Q: What is the target?

A: It is a bacterial dTDP-4-dehydrorhamnose 3,5-epimerase, an enzyme of rhamnose biosynthesis.

Q: The binder is an antibody Fv with a heavy chain (HC) and a light chain (LC), each numbered sequentially.

The target sequence is: MIKGVMLTPLSIVPVPEGDVLHAIRADSPGFRDFGEAYFSTVGHGRVKAWKRHRRMTLNIVVPVGEILFAIHDDREGSVSRGQTQSVILSRDNYRRLTVAPGLWMGFQGLEEGLNLLLNVADLMHDPAEADRLAPEAIAFDWETT

The starting Fv is: VH: QVQLQESGPGLVKPSETLSLTCTVSGFSVSKYFLHWVRQAPGKGLEWLGVIDSLRKAYYNTPFTSRLTISVDTSKNQFSLKLSSVTAADTAVYYCARNVRLAFDHWGQGTLVTVSS VL: EIVLTQSPDFQSVTPKEKVTITCRASQSVDILLHWYQQKPDQSPKLLIKHASKLESGIPSRFSGSGSGTDFTLTINSLEAEDAATYYCQQSTIYPYTFGQGTKLEIK

Backbone model:
């Protein structure tokens, strides 16, 4: 698989009043440091692509809906250079996705209702630290709606 | 009523080019990634390649020099050309639609025999 | 590329029995593992997507489980029409690959 992409299984703890969805701990695999955390939504069929962080490590959880992630490796010298990896996250596949710096990422909402991700990053947001490409710049099989 | 239908010559001579068309109804070829898969008699399924919405194709490694997959959005069709065929290319050829990363609809398949 | 190895290659089974077919991936595919049924002279038919999600219209006697590298297709109470060849397939990374197939026959 792509070096720097990790999927860590997460627990959902059943409670009569409503389940507890674990996300991340300081001793979790993929945790580096805390910089910021935010929620992001993506509409059904909508695509947000492509973004590459030069220094930030992403730790992503999808507690509501279903989101397709695509990770593309164009890093010079990488053993996985040229590969694009697909990941689908939801409550039915409840995992934390860790994405190392230098990888291109895009994502698409698959549910007709709310699609919600949480990102816990090791750095605060800095626009100068990220690169962008148009969705067309890296070919990927996004779902149609 | 999603439907895919393969068509083309059932017999191709060695060293020539195998050419197939997949005609699609119930969806637009401009909106779904379209794949080709084949199955030699008595053998398993072998993925050949895909063409994406940007008209870029990805081919399975053994076929990169011989295979061309293309799309014609005006006719709602996509096609496969495999050059320099041998008896090893005798197979049933399927076109298939990919949704949520699985092949949810397949054509009926068409047998292509490579023989003198 | 990711190699998928199915087990067994062939199994002769009796109706009403529980049947288990396994698929092992040479590297992780997380849940992007799908199961197809192919009857003689027919196209493959999607049974299970994303390791465990039953496709619409497929009988509930079929179920799938697993993640990562080890996956199982289960037919809880086999029926005569389930005689077919079953394939697993991964869609994590190109080239997409299929297992070699498992043929089930009815005694």
């Amino acid at each position: 698989m792509i070096k720097g992409v990790m999927l860590t299984p997460l627990s959902i703890v059943p409670v009569p009043e409503g389940d507890v969805l674990h996300a991340i701990r300081a001793d979790s695999p993929g945790f580096r440091d805390f910089g910021e955390a935010y929620f992001s939504t993506v509409g059904h069929g909508r695509v947000k692509a492509w973004k590459r962080h030069r220094r930030m490590t992403l730790n992503i959880v999808v507690p509501v809906g279903e989101i397709l992630f695509a990770i593309h490796d164009d890093r010079e010298g990488s053993v996985s250079r040229g590969q694009t990896q697909s990941v689908i996250l939801s409550r039915d596949n409840y995992r934390r996705l860790t994405v190392a710096p230098g990888l291109w990422m895009g994502f698409q909402g698959l549910e007709e209702g709310l699609n919600l991700l949480l990102n816990v990053a090791d750095l605060m947001h800095d626009p100068a630290e990220a690169d962008r490409l148009a969705p067309e710049a890296i070919a990927f099989d996004w779902e149609t709606t | 009523q999603v439907q895919l239908q393969e068509s083309g010559p059932g017999l191709v001579k060695p060293s020539e080019t195998l050419s197939l068309t997949c005609t699609v109804s119930g969806f637009s070829v401009s909106k779904y990634f379209l794949h080709w898969v084949r199955q030699a008699p008595g053998k398993g399924l072998e993925w050949l390649g895909v063409i994406d919405s940007l008209r870029k194709a990805y081919y399975n490694t053994p076929f990169t020099s011989r295979l061309t997959i293309s799309v014609d959005t005006s006719k709602n069709q996509f096609s496969l050309k495999l050059s320099s065929v041998t008896a090893a290319d005798t197979a049933v050829y399927y076109c298939a639609r990919n949704v949520r990363l699985a092949f949810d609809h397949w054509g009926q398949g068409t047998l292509v025999t490579v023989s003198s | 590329e990711i190699v998928l190895t199915q087990s067994p290659d062939f199994q002769s089974v009796t109706p009403k029995e529980k049947v288990t077919i396994t698929c092992r991936a040479s590297q992780s595919v997380d849940i992007l593992l799908h199961w197809y049924q192919q009857k003689p002279d027919q196209s493959p038919k999607l049974l299970i997507k994303h390791a465990s999600k039953l496709e619409s219209g497929i009988p509930s006697r079929f179920s799938g489980s697993g993640s990562g590298t080890d996956f199982t297709l289960t037919i809880n109470s086999l029926e005569a029409e389930d005689a077919a060849t079953y394939y697993c397939q991964q869609s994590t990374i190109y080239p997409y690959t299929f297992g070699q197939g498992t043929k089930l026959e009815i005694k």

Where do they meet?

A: The LC lies against the target strand carrying Ser86 and Ile88, while the HC meets the target's C-terminal loop around Phe140 and Asp141. All structures and effects on binding discussed here are computed, not measured.

Q: Each trial is compared with the parent sequence, the best design up to that point. What does HC S53Y do?

A: It is expected to enhance affinity greatly. Ser53, in CDR-H2, has no stable contact, whereas tyrosine rests against target Ala139 and hydrogen-bonds to the backbone of target Phe140. Neighboring HC Leu54 also gains contact with target Ile138 and Ala139. The longer reach probably anchors this loop, outweighing losses that include the salt bridge from HC Arg100 to target Glu66. S53Y joins the parent sequence.

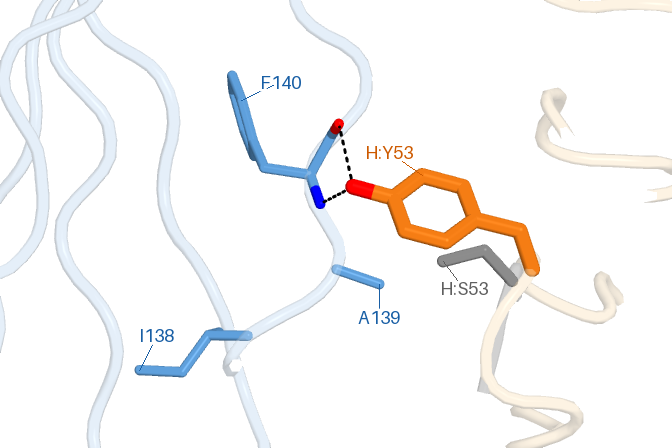
HC S53Y near target Ile138, Ala139 and Phe140, with the old binder overlaid on the new pose, the old side chain gray, the new one orange and target residues blue. Each close-up shows one of several predicted models, with close polar atoms joined by dashes; the text goes by what most predictions agree on, which may be fewer bonds.

Q: What about HC L101H, in CDR-H3?

A: A large reduction in affinity is expected. Leucine only grazes target Leu68, Ser86, Phe140 and Asp141. Histidine contacts Ser86 and Phe140 and hydrogen-bonds to the serine, but LC Asp30 loses its hold on target Val87 and Ile88. A polar ring may fit poorly in these partly hydrophobic surroundings, so leucine stays.

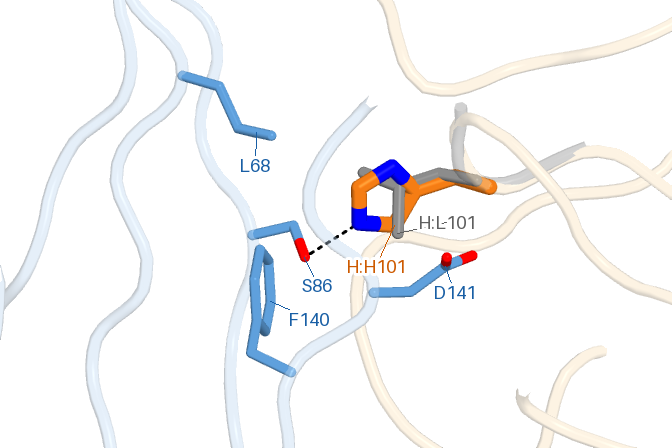
HC L101H with target Leu68, Ser86, Phe140 and Asp141.

Q: How does HC F33W fare?

A: It is expected to reduce affinity sharply. Either ring at this CDR-H1 position lies against target Ala139, Phe140 and Asp141, but with tryptophan the pose shifts. HC Arg100 gains contacts with target Glu66 and Leu110, while HC Asp52 and Tyr53 part from target Ala139 and the tyrosine's hydrogen bond disappears. The bigger ring seems to dislodge CDR-H2.

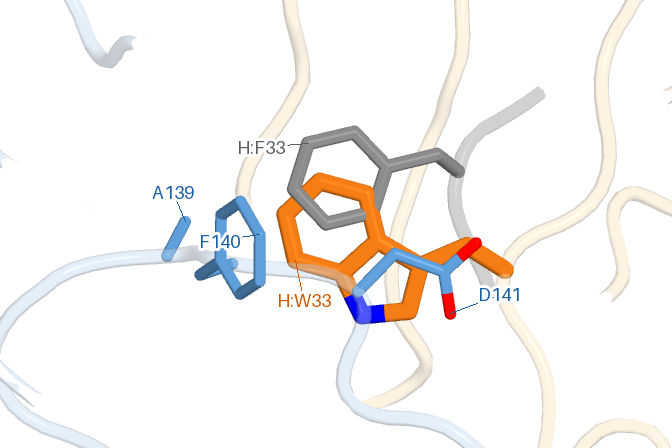
HC F33W with target Ala139, Phe140 and Asp141.

Q: And HC D52E, in CDR-H2?

A: This substitution is expected to reduce affinity greatly. Aspartate sits against target Ala139, but the glutamate variant cannot be placed reliably, so its contacts are unknown. Since the charge is unchanged, the extra length may be the difficulty.

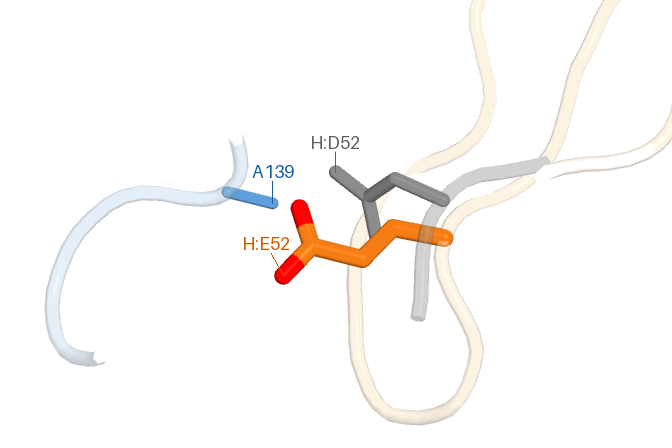
HC D52E near target Ala139, with the variant overlaid on the earlier design's pose.

Q: What happens with LC I93M?

A: Affinity is expected to fall. Isoleucine, in CDR-L3, touches target Met1 and Gln83, and methionine keeps both while adding target Gln85. The contacts do not explain the loss, though a more flexible side chain may cost more to hold in place.

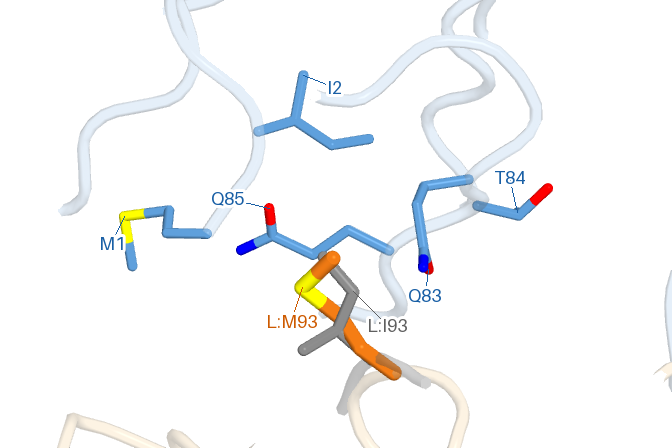
LC I93M with target Met1, Ile2, Gln83, Thr84 and Gln85.

Q: And next door, LC T92N?

A: It is expected to reduce affinity substantially. Threonine and asparagine make the same kinds of hydrogen bond to the backbone of target Ser86, including one from their own backbone, so the contacts offer no clear cause. Threonine's branched shape might help set the conformation of CDR-L3.

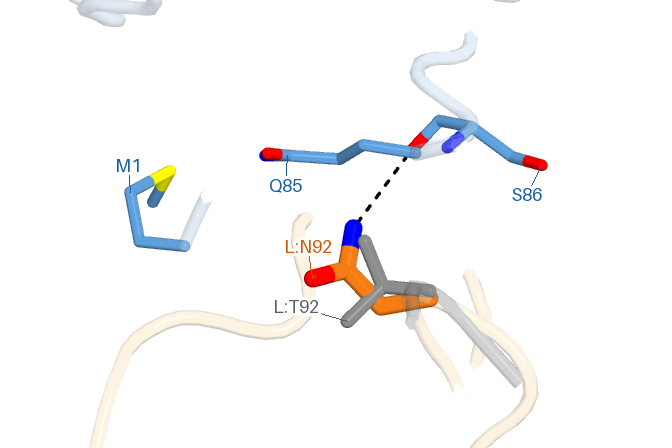
LC T92N with target Met1, Gln85 and Ser86.

Q: What does the trial of HC R100N show?

A: Much lower affinity is expected. In the parent sequence, this CDR-H3 arginine lies against target Glu143 and forms a salt bridge with it. The asparagine variant yields no trustworthy model of the complex. Its short side chain may fail to reach the glutamate.

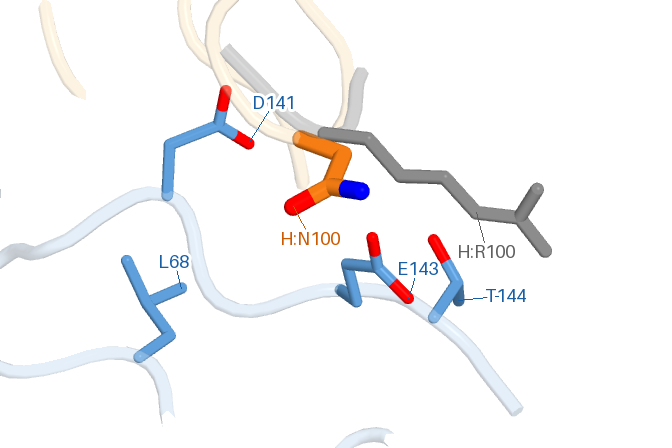
HC R100N overlaid on the earlier design's pose, with target Leu68, Asp141, Glu143 and Thr144.

Q: How about HC R100H at the same position?

A: Predicted affinity is essentially unchanged. Histidine gives up the salt bridge but still lies against target Glu143. It also hydrogen-bonds to the backbone of target Thr144 and, through its own backbone, to target Asp141. This suggests that the salt bridge is replaceable if the residue engages the loop in other ways. The parent sequence keeps arginine.

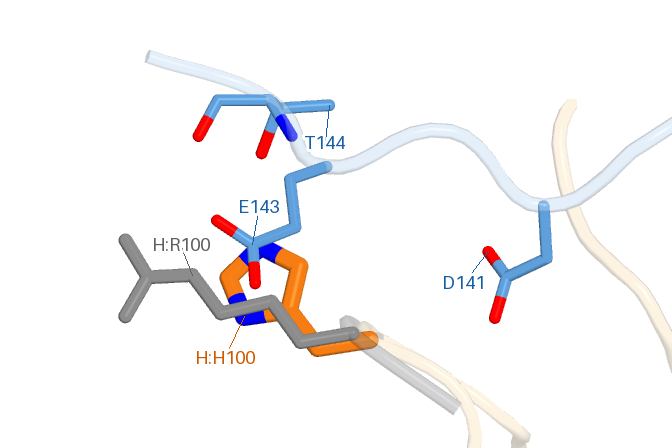
HC R100H with target Asp141, Glu143 and Thr144.

Q: What is the effect of LC H50K, in CDR-L2?

A: It is expected to reduce affinity. Lysine preserves histidine's contact with target Ile88 and adds a salt bridge to target Glu143, while LC Asp30 loses contact with target Val87. The new ion pair may not repay the cost of putting a charge beside a hydrophobic side chain.

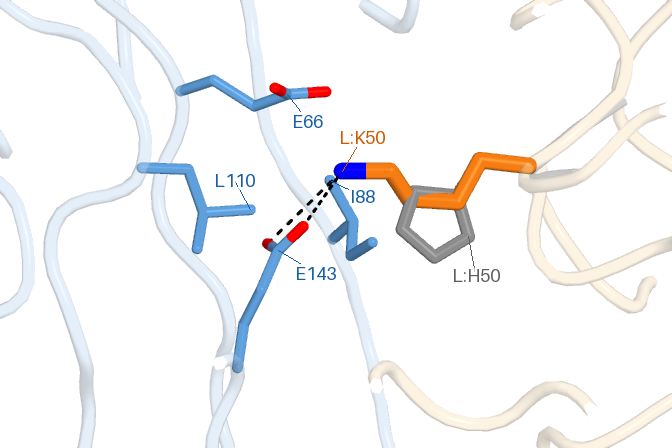
LC H50K with target Glu66, Ile88, Leu110 and Glu143.

Q: And LC D30N, in CDR-L1?

A: This one is expected to enhance affinity. Like aspartate, asparagine touches target Leu7 and hydrogen-bonds to the backbone of target Ile88, although the contact with target Val87 and the bond to target Asn93 drop away. Elsewhere, HC Leu101 settles against target Phe140. A neutral amide is plausibly easier to bury among these nonpolar residues than a carboxylate. D30N is carried forward alongside HC S53Y.

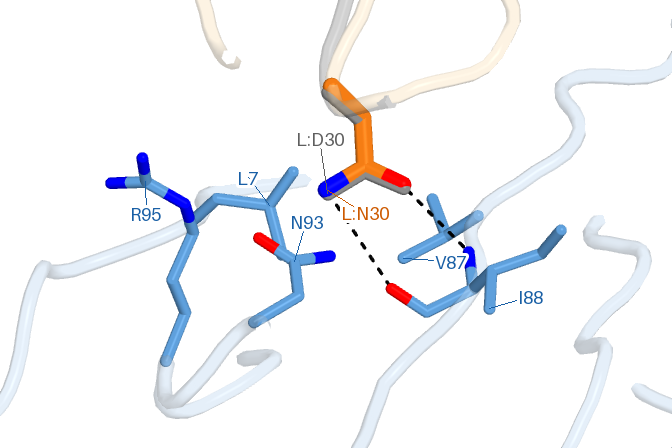
LC D30N with target Leu7, Val87, Ile88, Asn93 and Arg95.

Q: What comes of HC N98R?

A: A steep drop in affinity is expected. Asn98, in CDR-H3, only brushes target Asp141. Arginine forms a salt bridge with that aspartate, but HC Leu101 loses contact with it, and LC Asn30 parts from target Leu7. Such a long side chain may crowd the interface despite its complementary charge.

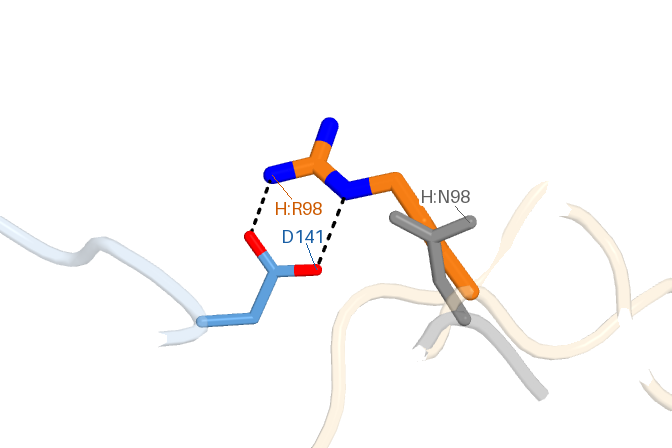
HC N98R with target Asp141.

Q: How does LC L32E compare with the parent sequence?

A: It is expected to reduce affinity markedly. This CDR-L1 leucine covers target Ser86 and Ile88, and glutamate retains only Ile88. LC Asn30 gains a hydrogen bond to target Asn93, apparently too little to offset thinner packing and a charge against a hydrophobic surface.

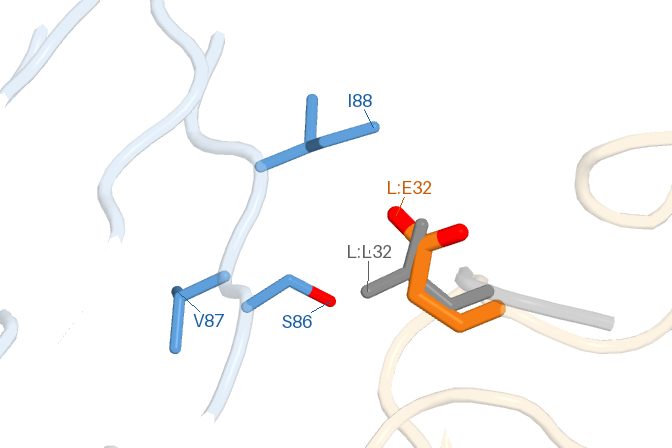
LC L32E with target Ser86, Val87 and Ile88.

Q: What about HC N98H?

A: Affinity is expected to stay about level. Histidine makes fuller contact with target Asp141 than asparagine does, but HC Leu101 loses its contact with the same residue. The two effects may cancel, and the substitution is not kept.

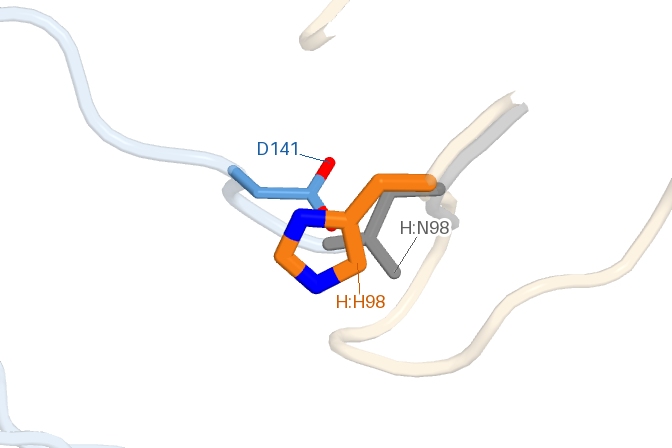
HC N98H with target Asp141.

Q: And LC L32I?

A: No appreciable change in affinity is predicted. Isoleucine covers target Ser86 and Ile88 as leucine does, though HC Leu101 loses contact with target Asp141. Set beside the glutamate result, this suggests that nonpolar character matters more here than the exact branching. Leucine stays.

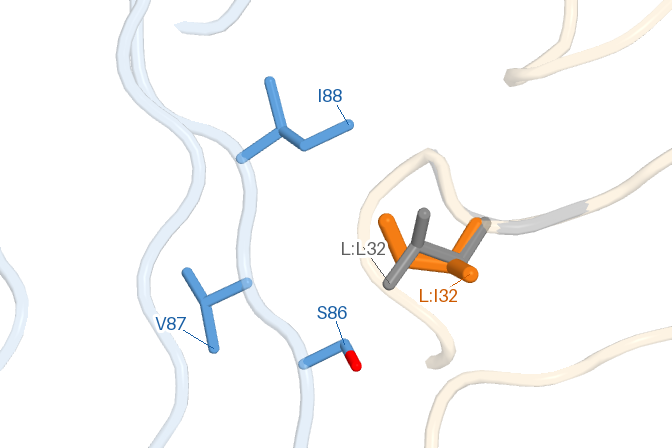
LC L32I with target Ser86, Val87 and Ile88.

Q: What does HC N98S do?

A: Serine is expected to enhance affinity. It replaces asparagine's glancing contact with a hydrogen bond to target Asp141. Nearby, HC Val99 now meets target Glu143, and HC Arg100 gains a hydrogen bond to target Gln108 and a backbone-to-backbone bond with Asp141. A small polar residue probably lets CDR-H3 settle closer than asparagine, histidine or arginine allows. N98S enters the parent sequence.

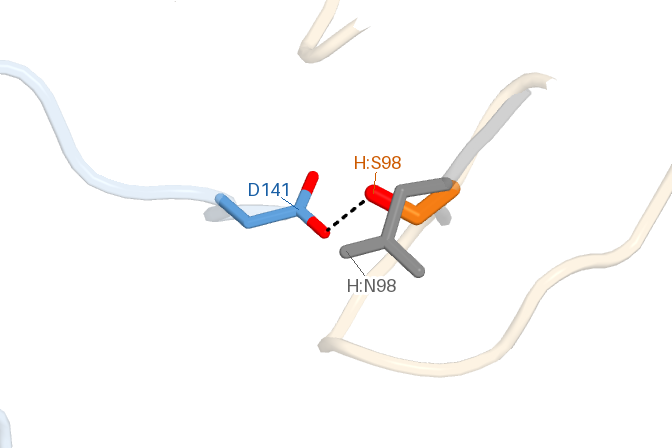
HC N98S with target Asp141.

Q: How does LC T92D turn out?

A: It is expected to reduce affinity. Aspartate keeps the backbone-to-backbone bond with target Ser86 but loses threonine's additional hydrogen bond to that backbone, and LC Asn30 loses contact with target Val87. The missing hydroxyl may contribute, but asparagine keeps the bonding and still fares poorly, so threonine's shape probably matters too.

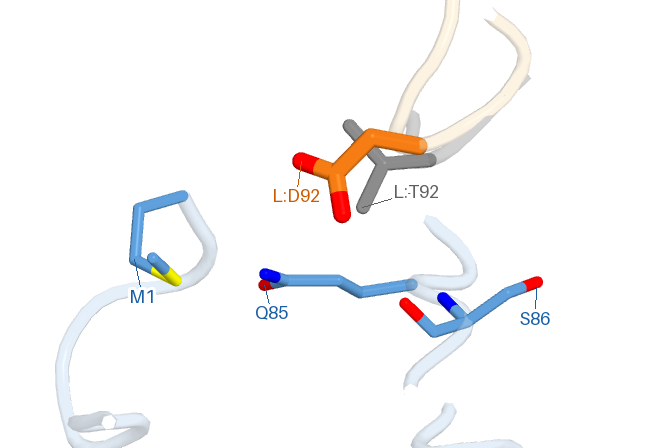
LC T92D with target Met1, Gln85 and Ser86.

Q: Which design ranks highest overall?

A: The one combining HC S53Y/N98S with LC D30N. Together, these substitutions are expected to enhance affinity greatly over the starting Fv, and the interface is modelled with confidence.

Its sequence is: VH: QVQLQESGPGLVKPSETLSLTCTVSGFSVSKYFLHWVRQAPGKGLEWLGVIDYLRKAYYNTPFTSRLTISVDTSKNQFSLKLSSVTAADTAVYYCARSVRLAFDHWGQGTLVTVSS VL: EIVLTQSPDFQSVTPKEKVTITCRASQSVNILLHWYQQKPDQSPKLLIKHASKLESGIPSRFSGSGSGTDFTLTINSLEAEDAATYYCQQSTIYPYTFGQGTKLEIK

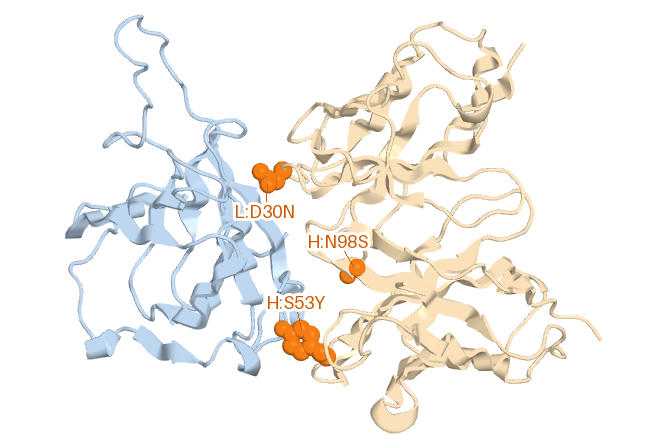
The whole final complex, with the target pale blue, the binder pale orange and side chains that differ from the start as orange spheres.

Q: What does this target want from a binder?

A: Along the target loop from Ile138 to Glu143, the predictions favor closely fitted HC side chains. These are a tyrosine at 53 that reaches the target backbone, a small hydrogen-bonding serine at 98, phenylalanine at 33, aspartate at 52 and leucine at 101. At HC 100, either arginine or histidine maintains contact with target Glu143.

Along the target strand from Gln83 to Ile88, they favor mostly uncharged LC residues: an amide at 30, leucine or isoleucine at 32, histidine at 50, isoleucine at 93, and threonine at 92 bonded to the backbone of target Ser86.

They disfavor extra bulk at HC 33 and 52, arginine at HC 98, asparagine at HC 100 or LC 92, a polar ring at HC 101, methionine at LC 93, and charges at LC 30, 32, 50 and 92. An added salt bridge or contact is a poor guide on its own, since several variants gain one and still lose predicted affinity.